# Designing a minibinder against a bacterial sialate O-acetylesterase domain-containing protein

The target is a bacterial sialate O-acetylesterase domain-containing protein.

Target sequence: MLIRTPRTLLFLIALFAAATTGASEPRQNSTHLFILSGQSNMAGLDPSTSFTPTVEAAFGKENVTVVKDAMGGQPIRHWFKNWKPSQGDQPKATGDLYDRLMKKVNAETAGKEFTTVTFVWMQGERDARESHGDVYAASMKGLIEQLASDLGRDDINFVIGRLSDFDLRNAKHPHWTKVREAQVEVATGDSRGAWVDTDDLNDGTNKRGKEVKDDLHYSVSGYKTLGKRFAEKSIELIQQGTQPTAAATPDAQR

Starting binder sequence: MLKYLEEGKDEYKDFSFKIKGKKKRGSAQVKVENGKFTKIAFLNHSVSISASTEEEVKKVIKEKVSKLEGVDPEDLEVESIER

Backbone model:
């Protein structure tokens, strides 16, 4: 998969093109699928608190489908089936969490067609701990390609949460900064990619009512902010990819 | 700076920043290409820069973060992260 290949070379700023009928403002007919997955910091994100309301406000509730499946503590090789370590042949990829995700996606999207698909990913802490950072960029690209192939598309948008400032010295997770670098590199190397910052989300009151500082997991308000940031970047990508350049012409053409 | 290029390990350098008197903090990833700092990733933004020294990078971080956060650049503390 050529994640870095530009799809349309659309300008960085895109506006909705109005319909040219002239009689009344038509409702939006575009439909949007959002697939949210990852490990503990995605598991901790409840889409209903911020992500779903934000994308519904942008596109209309009837035009939005949000599917989430996540499992804490898991490395990317449990989603990416062709995952390989940098050396040797252990550990093995399983892909079982990808199969679980796709079972849910297929069930919740049955009989529907979508104008866009956006993959929202919050994961990498385990890979950083296991020192698999050197293959993380390739693993992310491979996972996105795997999803695109299974959905029969070449236009998957993706939004990646960058690992927080939890371990910037690599003291507890030897490849923390390598995974952070890979995440930004993948997101910025593809016109359908974006990333969100999480450095300010891991202080405050957590889901158990405990005050935490510089934690691996986020505060309650941190998860709400994360969902909002994911939604905003998703909307941005959709507007760039499904709307031509913001033209002043009465005919909204590409 | 040249040490990063010669070793091939230092395509990125991390800097932390704090705002004086506030809990707000963050970090910037700064890409090194051909002996220069060329991009900064922070606060959901990635921007192109041209800087040759860490001191120049710190100044750019102060200017960019202060604009994004609506604060005085002199209220920002920026430090490189060694690892």

All structures and effects on binding described here are computed predictions, not laboratory measurements.

## G26R

What happens when arginine replaces Gly26 in the binder's second strand? Predicted affinity increases greatly. Glycine only grazes the target's Asp199, whereas arginine forms salt bridges with its Asp197 and Asp200 and packs against Asp200. Pairing with this acidic patch apparently outweighs the nearby positive charge of target Arg229 and a lost hydrogen bond from binder Arg83 to target Thr177. This becomes the best design so far.

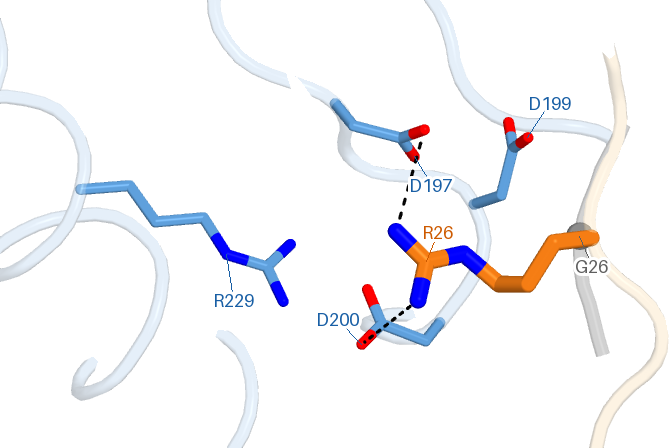
G26R with the old residue in gray, the new one in orange, and target Asp197, Asp199, Asp200 and Arg229 in blue. In every panel, a dashed line is a polar contact in that particular model; some don't hold up in repeat predictions, and the text doesn't count them.

## R83I

How does isoleucine fare at the binder's C-terminus? The design ranks far worse, so Arg83 stays. Arginine lies against the target's Arg169 and Thr177, while the shorter isoleucine hardly reaches Arg169. Binder Ala41 also loses its backbone hydrogen bond to target Arg162, suggesting that the effect spreads beyond the terminus.

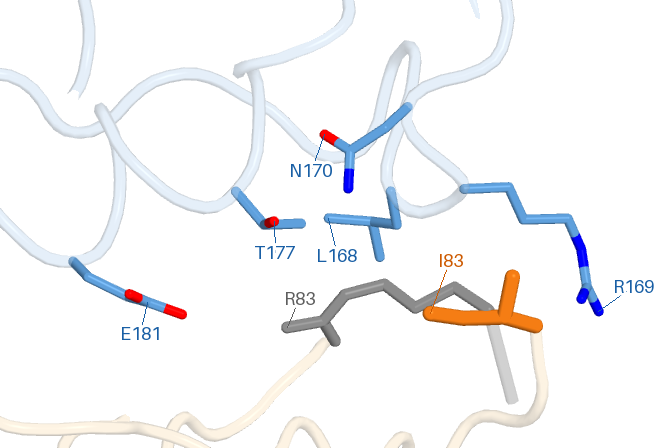
R83I beside target Arg169, Thr177 and Glu181.

## K31A

What does trimming Lys31, in the binder's second strand, to alanine do? It is predicted to diminish binding. Lysine forms a salt bridge with Glu185 on a target helix, and alanine makes no lasting contact. The missing charge pair is the likely cost, and lysine is retained.

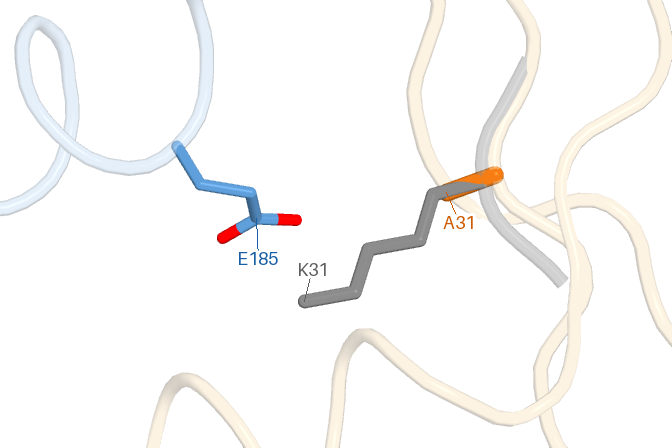
K31A beside target Glu185.

## F42M/H45F/R83E

What follows from changing the binder's third strand, fourth strand and C-terminus together? The result is a large predicted loss, and none of the replacements is kept. Binder positions 42 and 45 only brush target Trp195, before and after. Glu83 reverses the charge and gives up arginine's packing on target Arg169 and Thr177. Binder Ser46 loses its hydrogen bond to Trp195, although binder Ser27 gains a backbone one to target Arg162. The outcome echoes R83I, but no single replacement can be blamed.

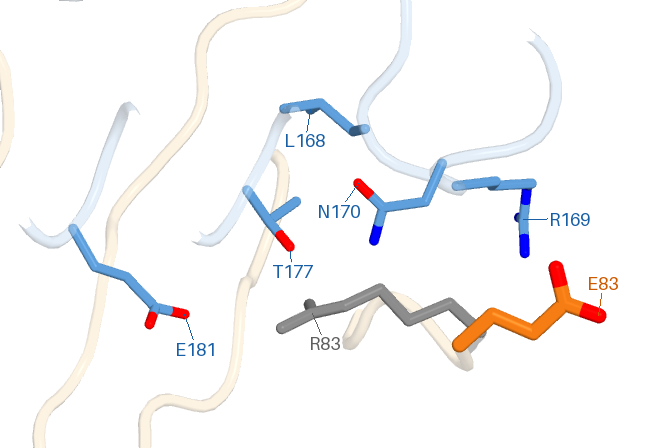
R83E beside target Arg169, Thr177 and Glu181.

## I81T

How does threonine compare with Ile81 in the binder's tail? The design is predicted to bind worse and is set aside. Isoleucine lightly touches the target's Leu168 and Arg169, and the smaller, polar threonine has no steady contact. Hydrogen bonds also vanish from binder Ser27 to target Asp199, and from the backbones of binder Ala41 and Glu82 to target Arg162 and Arg169, respectively. Isoleucine may help to seat the tail.

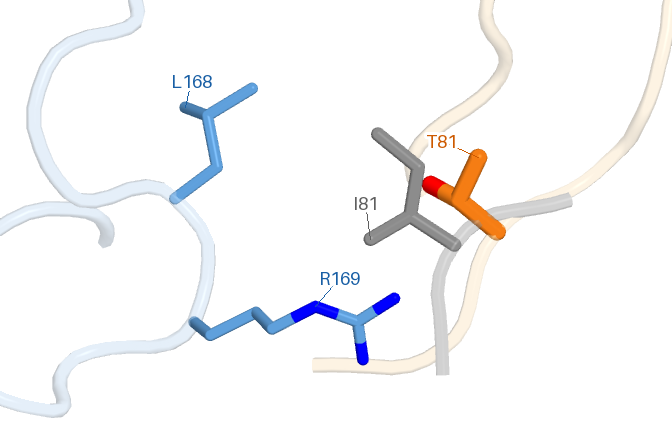
I81T beside target Leu168 and Arg169.

## R26L

What if the binder's Arg26 becomes leucine? Predicted affinity decreases. Leucine packs on the target's Asp199 and Asp200 but cannot form arginine's salt bridges to Asp197 and Asp200. Binder Arg83 regains its hydrogen bond to target Thr177, which does not make up the difference. The patch seems to reward positive charge beyond simple bulk, so arginine stays.

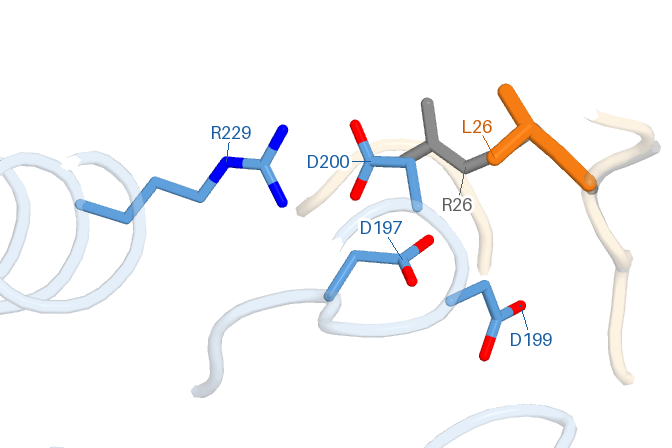
R26L beside target Asp197, Asp199, Asp200 and Arg229.

## S46K

How does lysine do in place of Ser46 in the binder's fourth strand? It ranks worse and is dropped. Serine hydrogen-bonds to the target's Trp195. Lysine trades this for a salt bridge with target Glu185, plus packing and a hydrogen bond at Thr188. Binder Ile81 gains packing on target Leu168, but binder Ala41 loses its hold on target Arg162 and Val184. A new salt bridge, it appears, need not repay the contacts it displaces.

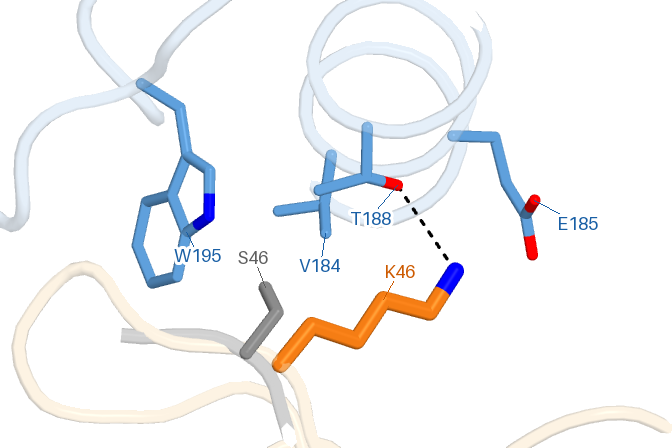
S46K beside target Val184, Glu185, Thr188 and Trp195.

## Y4K/A41L/L43Y

What comes of combining replacements in the binder's first helix, third strand and following loop? Together they give a predicted loss and are not carried forward. Position 4 is out of contact either way. Leu41 still packs on target Val184 and Trp195 but lacks alanine's backbone hydrogen bond to Arg162, while Tyr43 keeps the backbone bond to target Asp197.

Binder Asp14 gains a salt bridge with target Arg180, but binder Ser27, Asn44 and Ser46 lose hydrogen bonds to target Asp199, Lys233 and Trp195, respectively. The larger side chains may disturb the fit, though their effects cannot be separated.

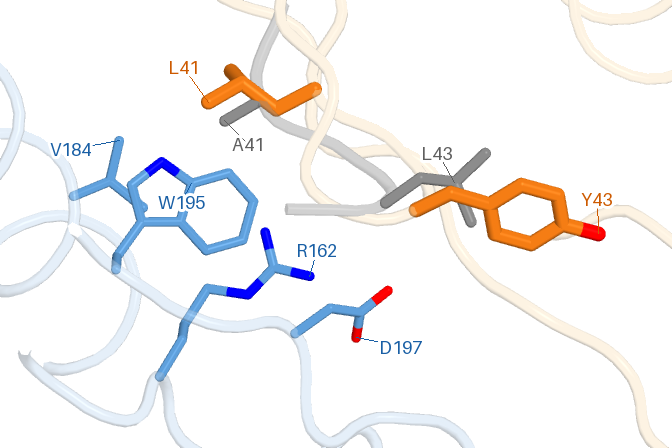
A41L and L43Y beside target Arg162, Val184, Trp195 and Asp197.

## L43I

What is the effect of swapping the binder's loop residue Leu43 for its isomer? Predicted affinity decreases sharply, so leucine remains. Both residues make a backbone hydrogen bond to target Asp197, so the local contact does not explain the result. Elsewhere, binder Ala41 loses its bond to target Arg162, and binder Arg83 stops packing on target Arg169. Isoleucine branches closer to the backbone and might strain the loop.

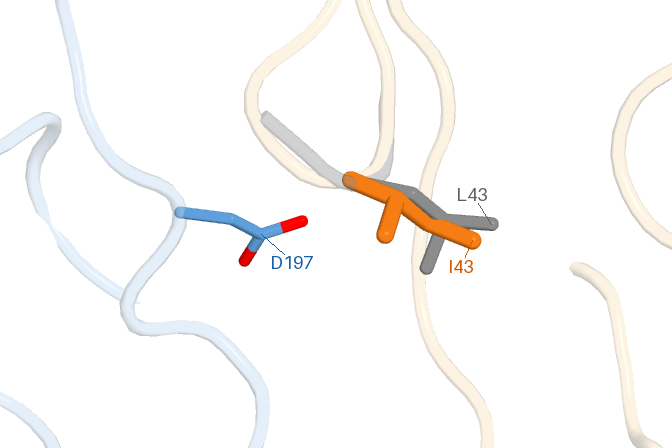
L43I beside target Asp197.

## N44S

How does serine fare at the neighboring binder position, Asn44? It is predicted to boost binding, giving a new best design so far. Like asparagine, serine hydrogen-bonds to the backbone of target Asp197 and uses its own backbone to bond with target Lys233. It also packs on target Val196, although binder Arg83 loses its packing on target Arg169. The smaller side chain may let the loop settle more snugly.

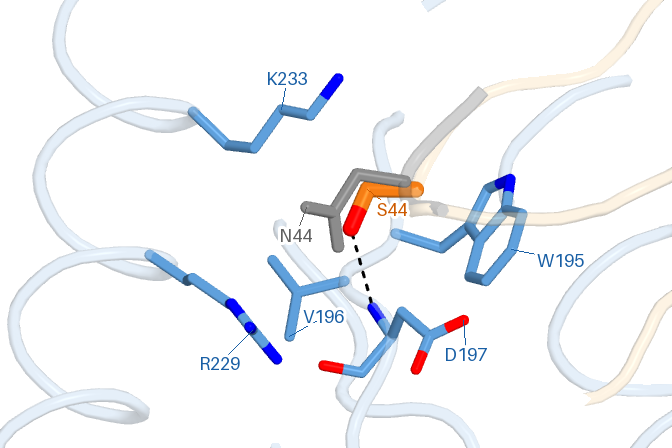
N44S beside target Val196, Asp197 and Lys233.

## S46T

What does threonine do at binder position 46? Predicted affinity is essentially unchanged, and serine stays. Threonine preserves the hydrogen bond to target Trp195 and adds packing on target Thr188. Taken with S46K, this suggests that a short hydroxyl side chain suits the site, with little to gain from an extra methyl group.

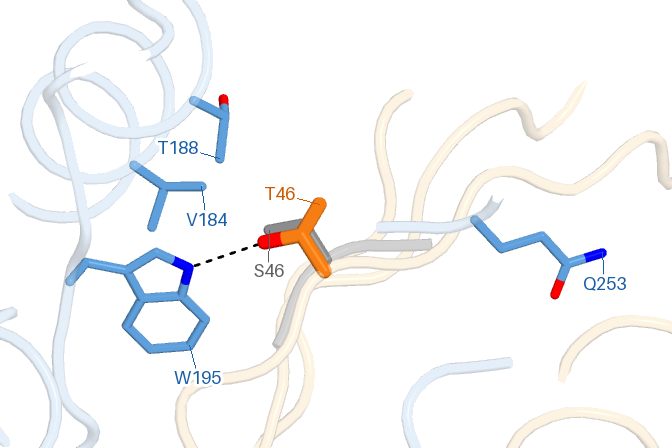
S46T beside target Val184, Thr188 and Trp195.

## E6L

What if leucine replaces Glu6 in the binder's first helix? The design ranks about the same and is not adopted. Neither side chain makes steady contact with the target, which fits the indifference to charge here.

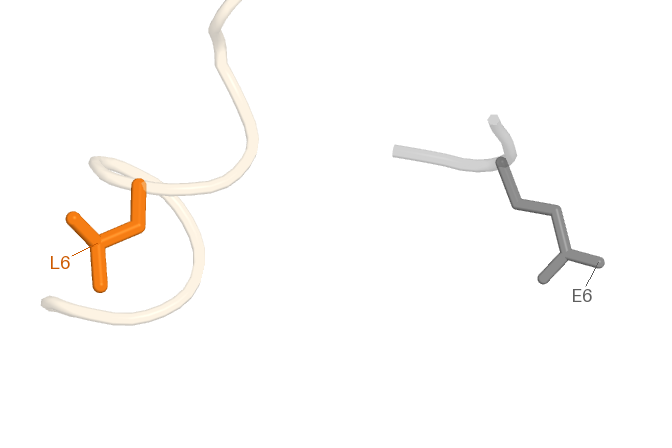
E6L with the old binder laid onto the new pose and no target residue close enough to draw.

## E82Y

How does tyrosine compare with Glu82 in the binder's tail? There is no clear predicted gain or loss, so glutamate remains. Its backbone hydrogen bond to target Arg169 gives way to a glancing contact from tyrosine, suggesting that this bond alone contributes little.

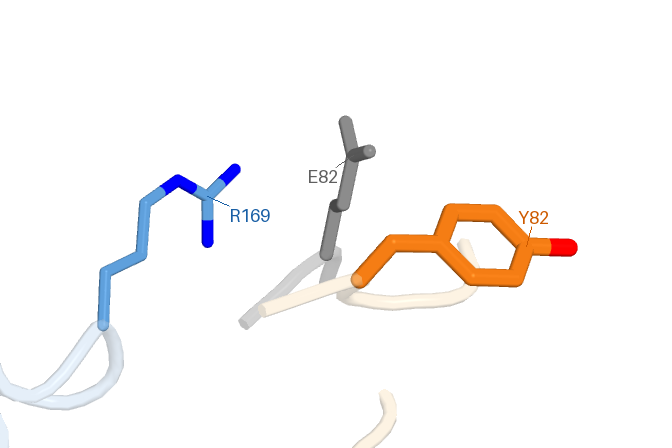
E82Y beside target Arg169.

## Q29N/H45F/I81Y

What happens when the binder's second strand, fourth strand and tail change at once? The design ranks far worse and is discarded. Beforehand, binder Gln29 packs on target Glu181, His45 skims target Trp195 and Arg254, and Ile81 skims target Leu168 and Arg169. Afterwards, the binder cannot be placed reliably, so its new contacts are unknown and the cause remains unresolved.

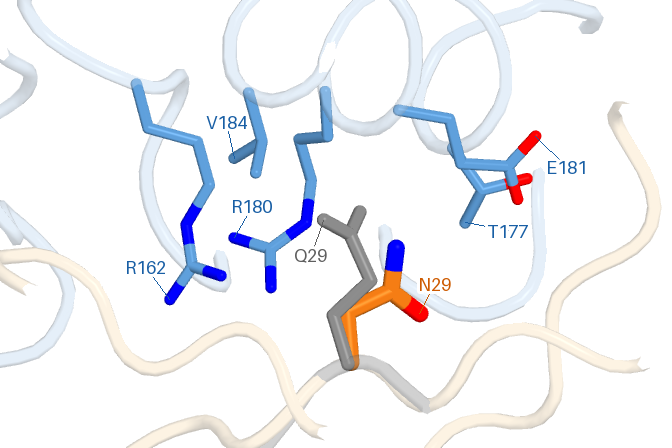
Q29N with the variant laid onto the earlier design's pose, beside target Arg162, Arg180 and Glu181.

## K31L

How does leucine fare at binder position 31? It is predicted to bind far worse, and Lys31 stays. In the best design so far, lysine is only just in contact with target Glu185, and with leucine no trustworthy binding arrangement emerges. So light a contact hardly explains the size of the drop, but both alanine and leucine point to a preference for positive charge here.

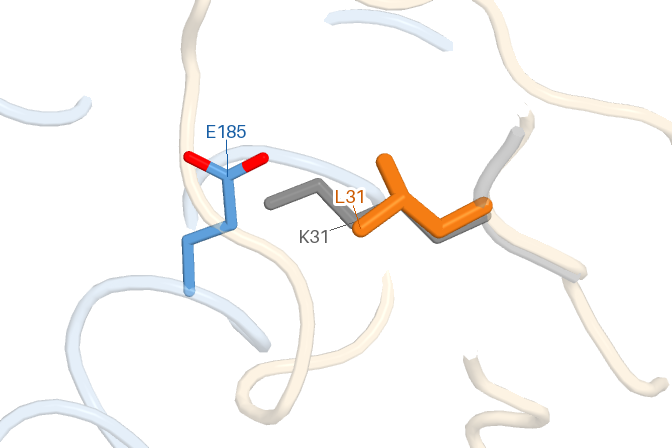
K31L with the variant laid onto the earlier design's pose, beside target Glu185.

## E6L/D14L/S48P

What follows from replacements in the binder's first helix, first strand and fourth strand? Predicted affinity increases, and all are carried into the new best design so far. Binder Asp14 only grazes target Leu168, Thr177 and Arg180, whereas Leu14 packs against Leu168, a natural hydrophobic partner. Positions 6 and 48 stay out of contact. E6L alone was neutral, making Leu14 a plausible contributor, but an effect of Pro48 on the binder's shape cannot be excluded.

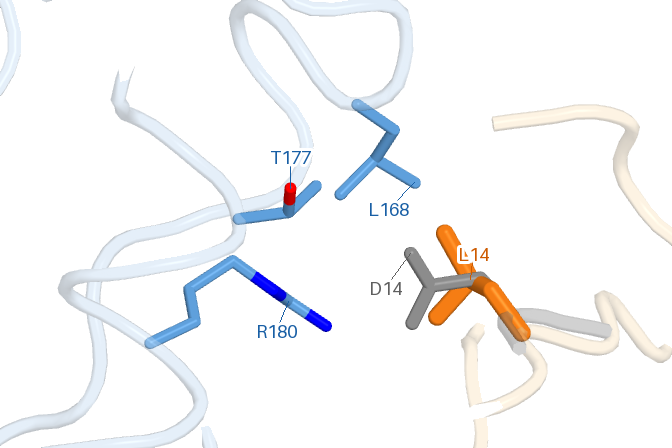
D14L beside target Leu168, Thr177 and Arg180.

## R26A

What does reducing the binder's Arg26 to alanine do? It brings a large predicted loss and is not kept. The salt bridges with target Asp197 and Asp200 disappear, alanine finds no steady partner, and the binder shifts position. Relief of like-charge encounters, including binder Asp10 with target Glu185, does not compensate. Alongside glycine and leucine, this suggests that arginine anchors the interface.

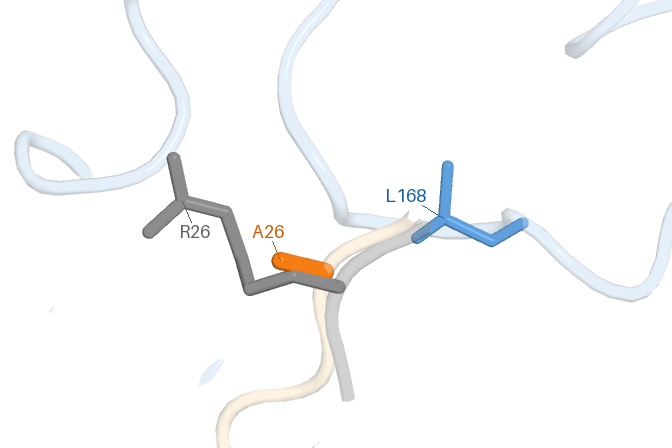
R26A with the old binder laid onto the new pose, with target Leu168 drawn.

## L14P

What if proline takes the place of Leu14 in the binder's first strand? The design ranks far worse, so leucine stays. Packing on target Leu168 disappears, as do contacts from binder Ser27, Ala41 and Glu82 to target Asp199, Val184 and Arg169, respectively. Proline lacks a backbone amide hydrogen and may distort the strand, so the drop need not reflect leucine's packing alone.

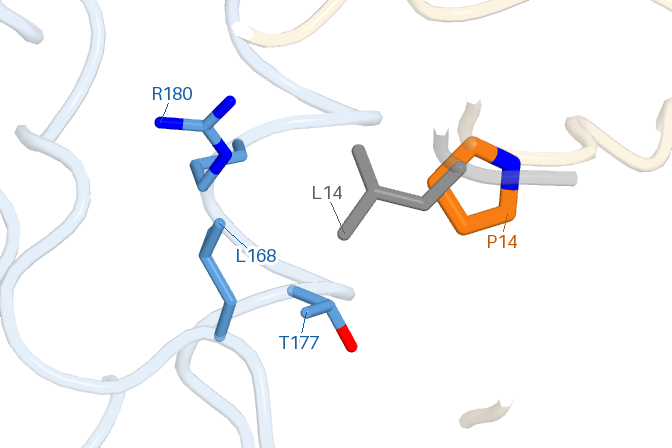
L14P beside target Leu168, Thr177 and Arg180.

## The overall best design

The best design carries E6L/D14L/G26R/N44S/S48P. It ranks far better than the start and has a confidently predicted interface.

Its sequence is: MLKYLLEGKDEYKLFSFKIKGKKKRRSAQVKVENGKFTKIAFLSHSVPISASTEEEVKKVIKEKVSKLEGVDPEDLEVESIER

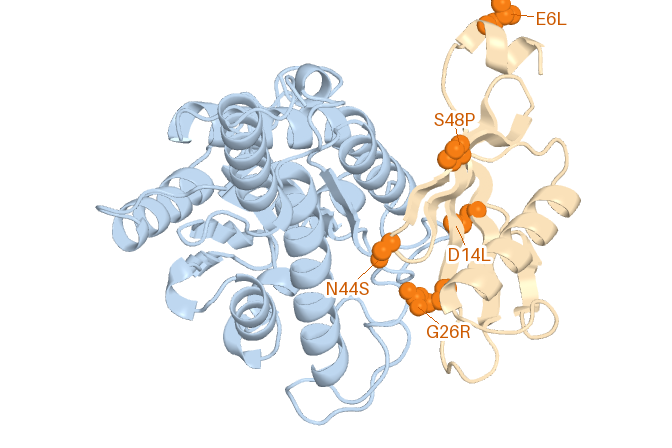
The whole final complex, with the target in pale blue, the binder in pale orange and side chains that differ from the start as orange spheres.

## What this target wants from a binder

The predictions favor positive charge facing the target's acidic surfaces. Binder Arg26, paired with target Asp197 and Asp200, has the clearest support, followed by Lys31 near target Glu185. In the final model, binder Lys24 also bridges to target Asp165, Asp203 and Asp214, while binder Ser27 hydrogen-bonds to target Arg180 and Asp199, and binder Gln29 to target Arg162. These three were never varied individually.

Along the target's Trp195 to Asp197 strand, the predictions favor small side chains: serine at binder position 44, and serine or threonine at 46. Binder Ala41 packs on target Val184 and Trp195, and Leu43 bonds to Asp197 through its backbone. Leucine at binder position 14 appears to suit target Leu168.

The predictions argue against uncharged residues at binder positions 26 and 31, lysine at 46, isoleucine at 43 and proline at 14. They also favor keeping binder Ile81 and Arg83, although neither holds a steady target contact in the final model.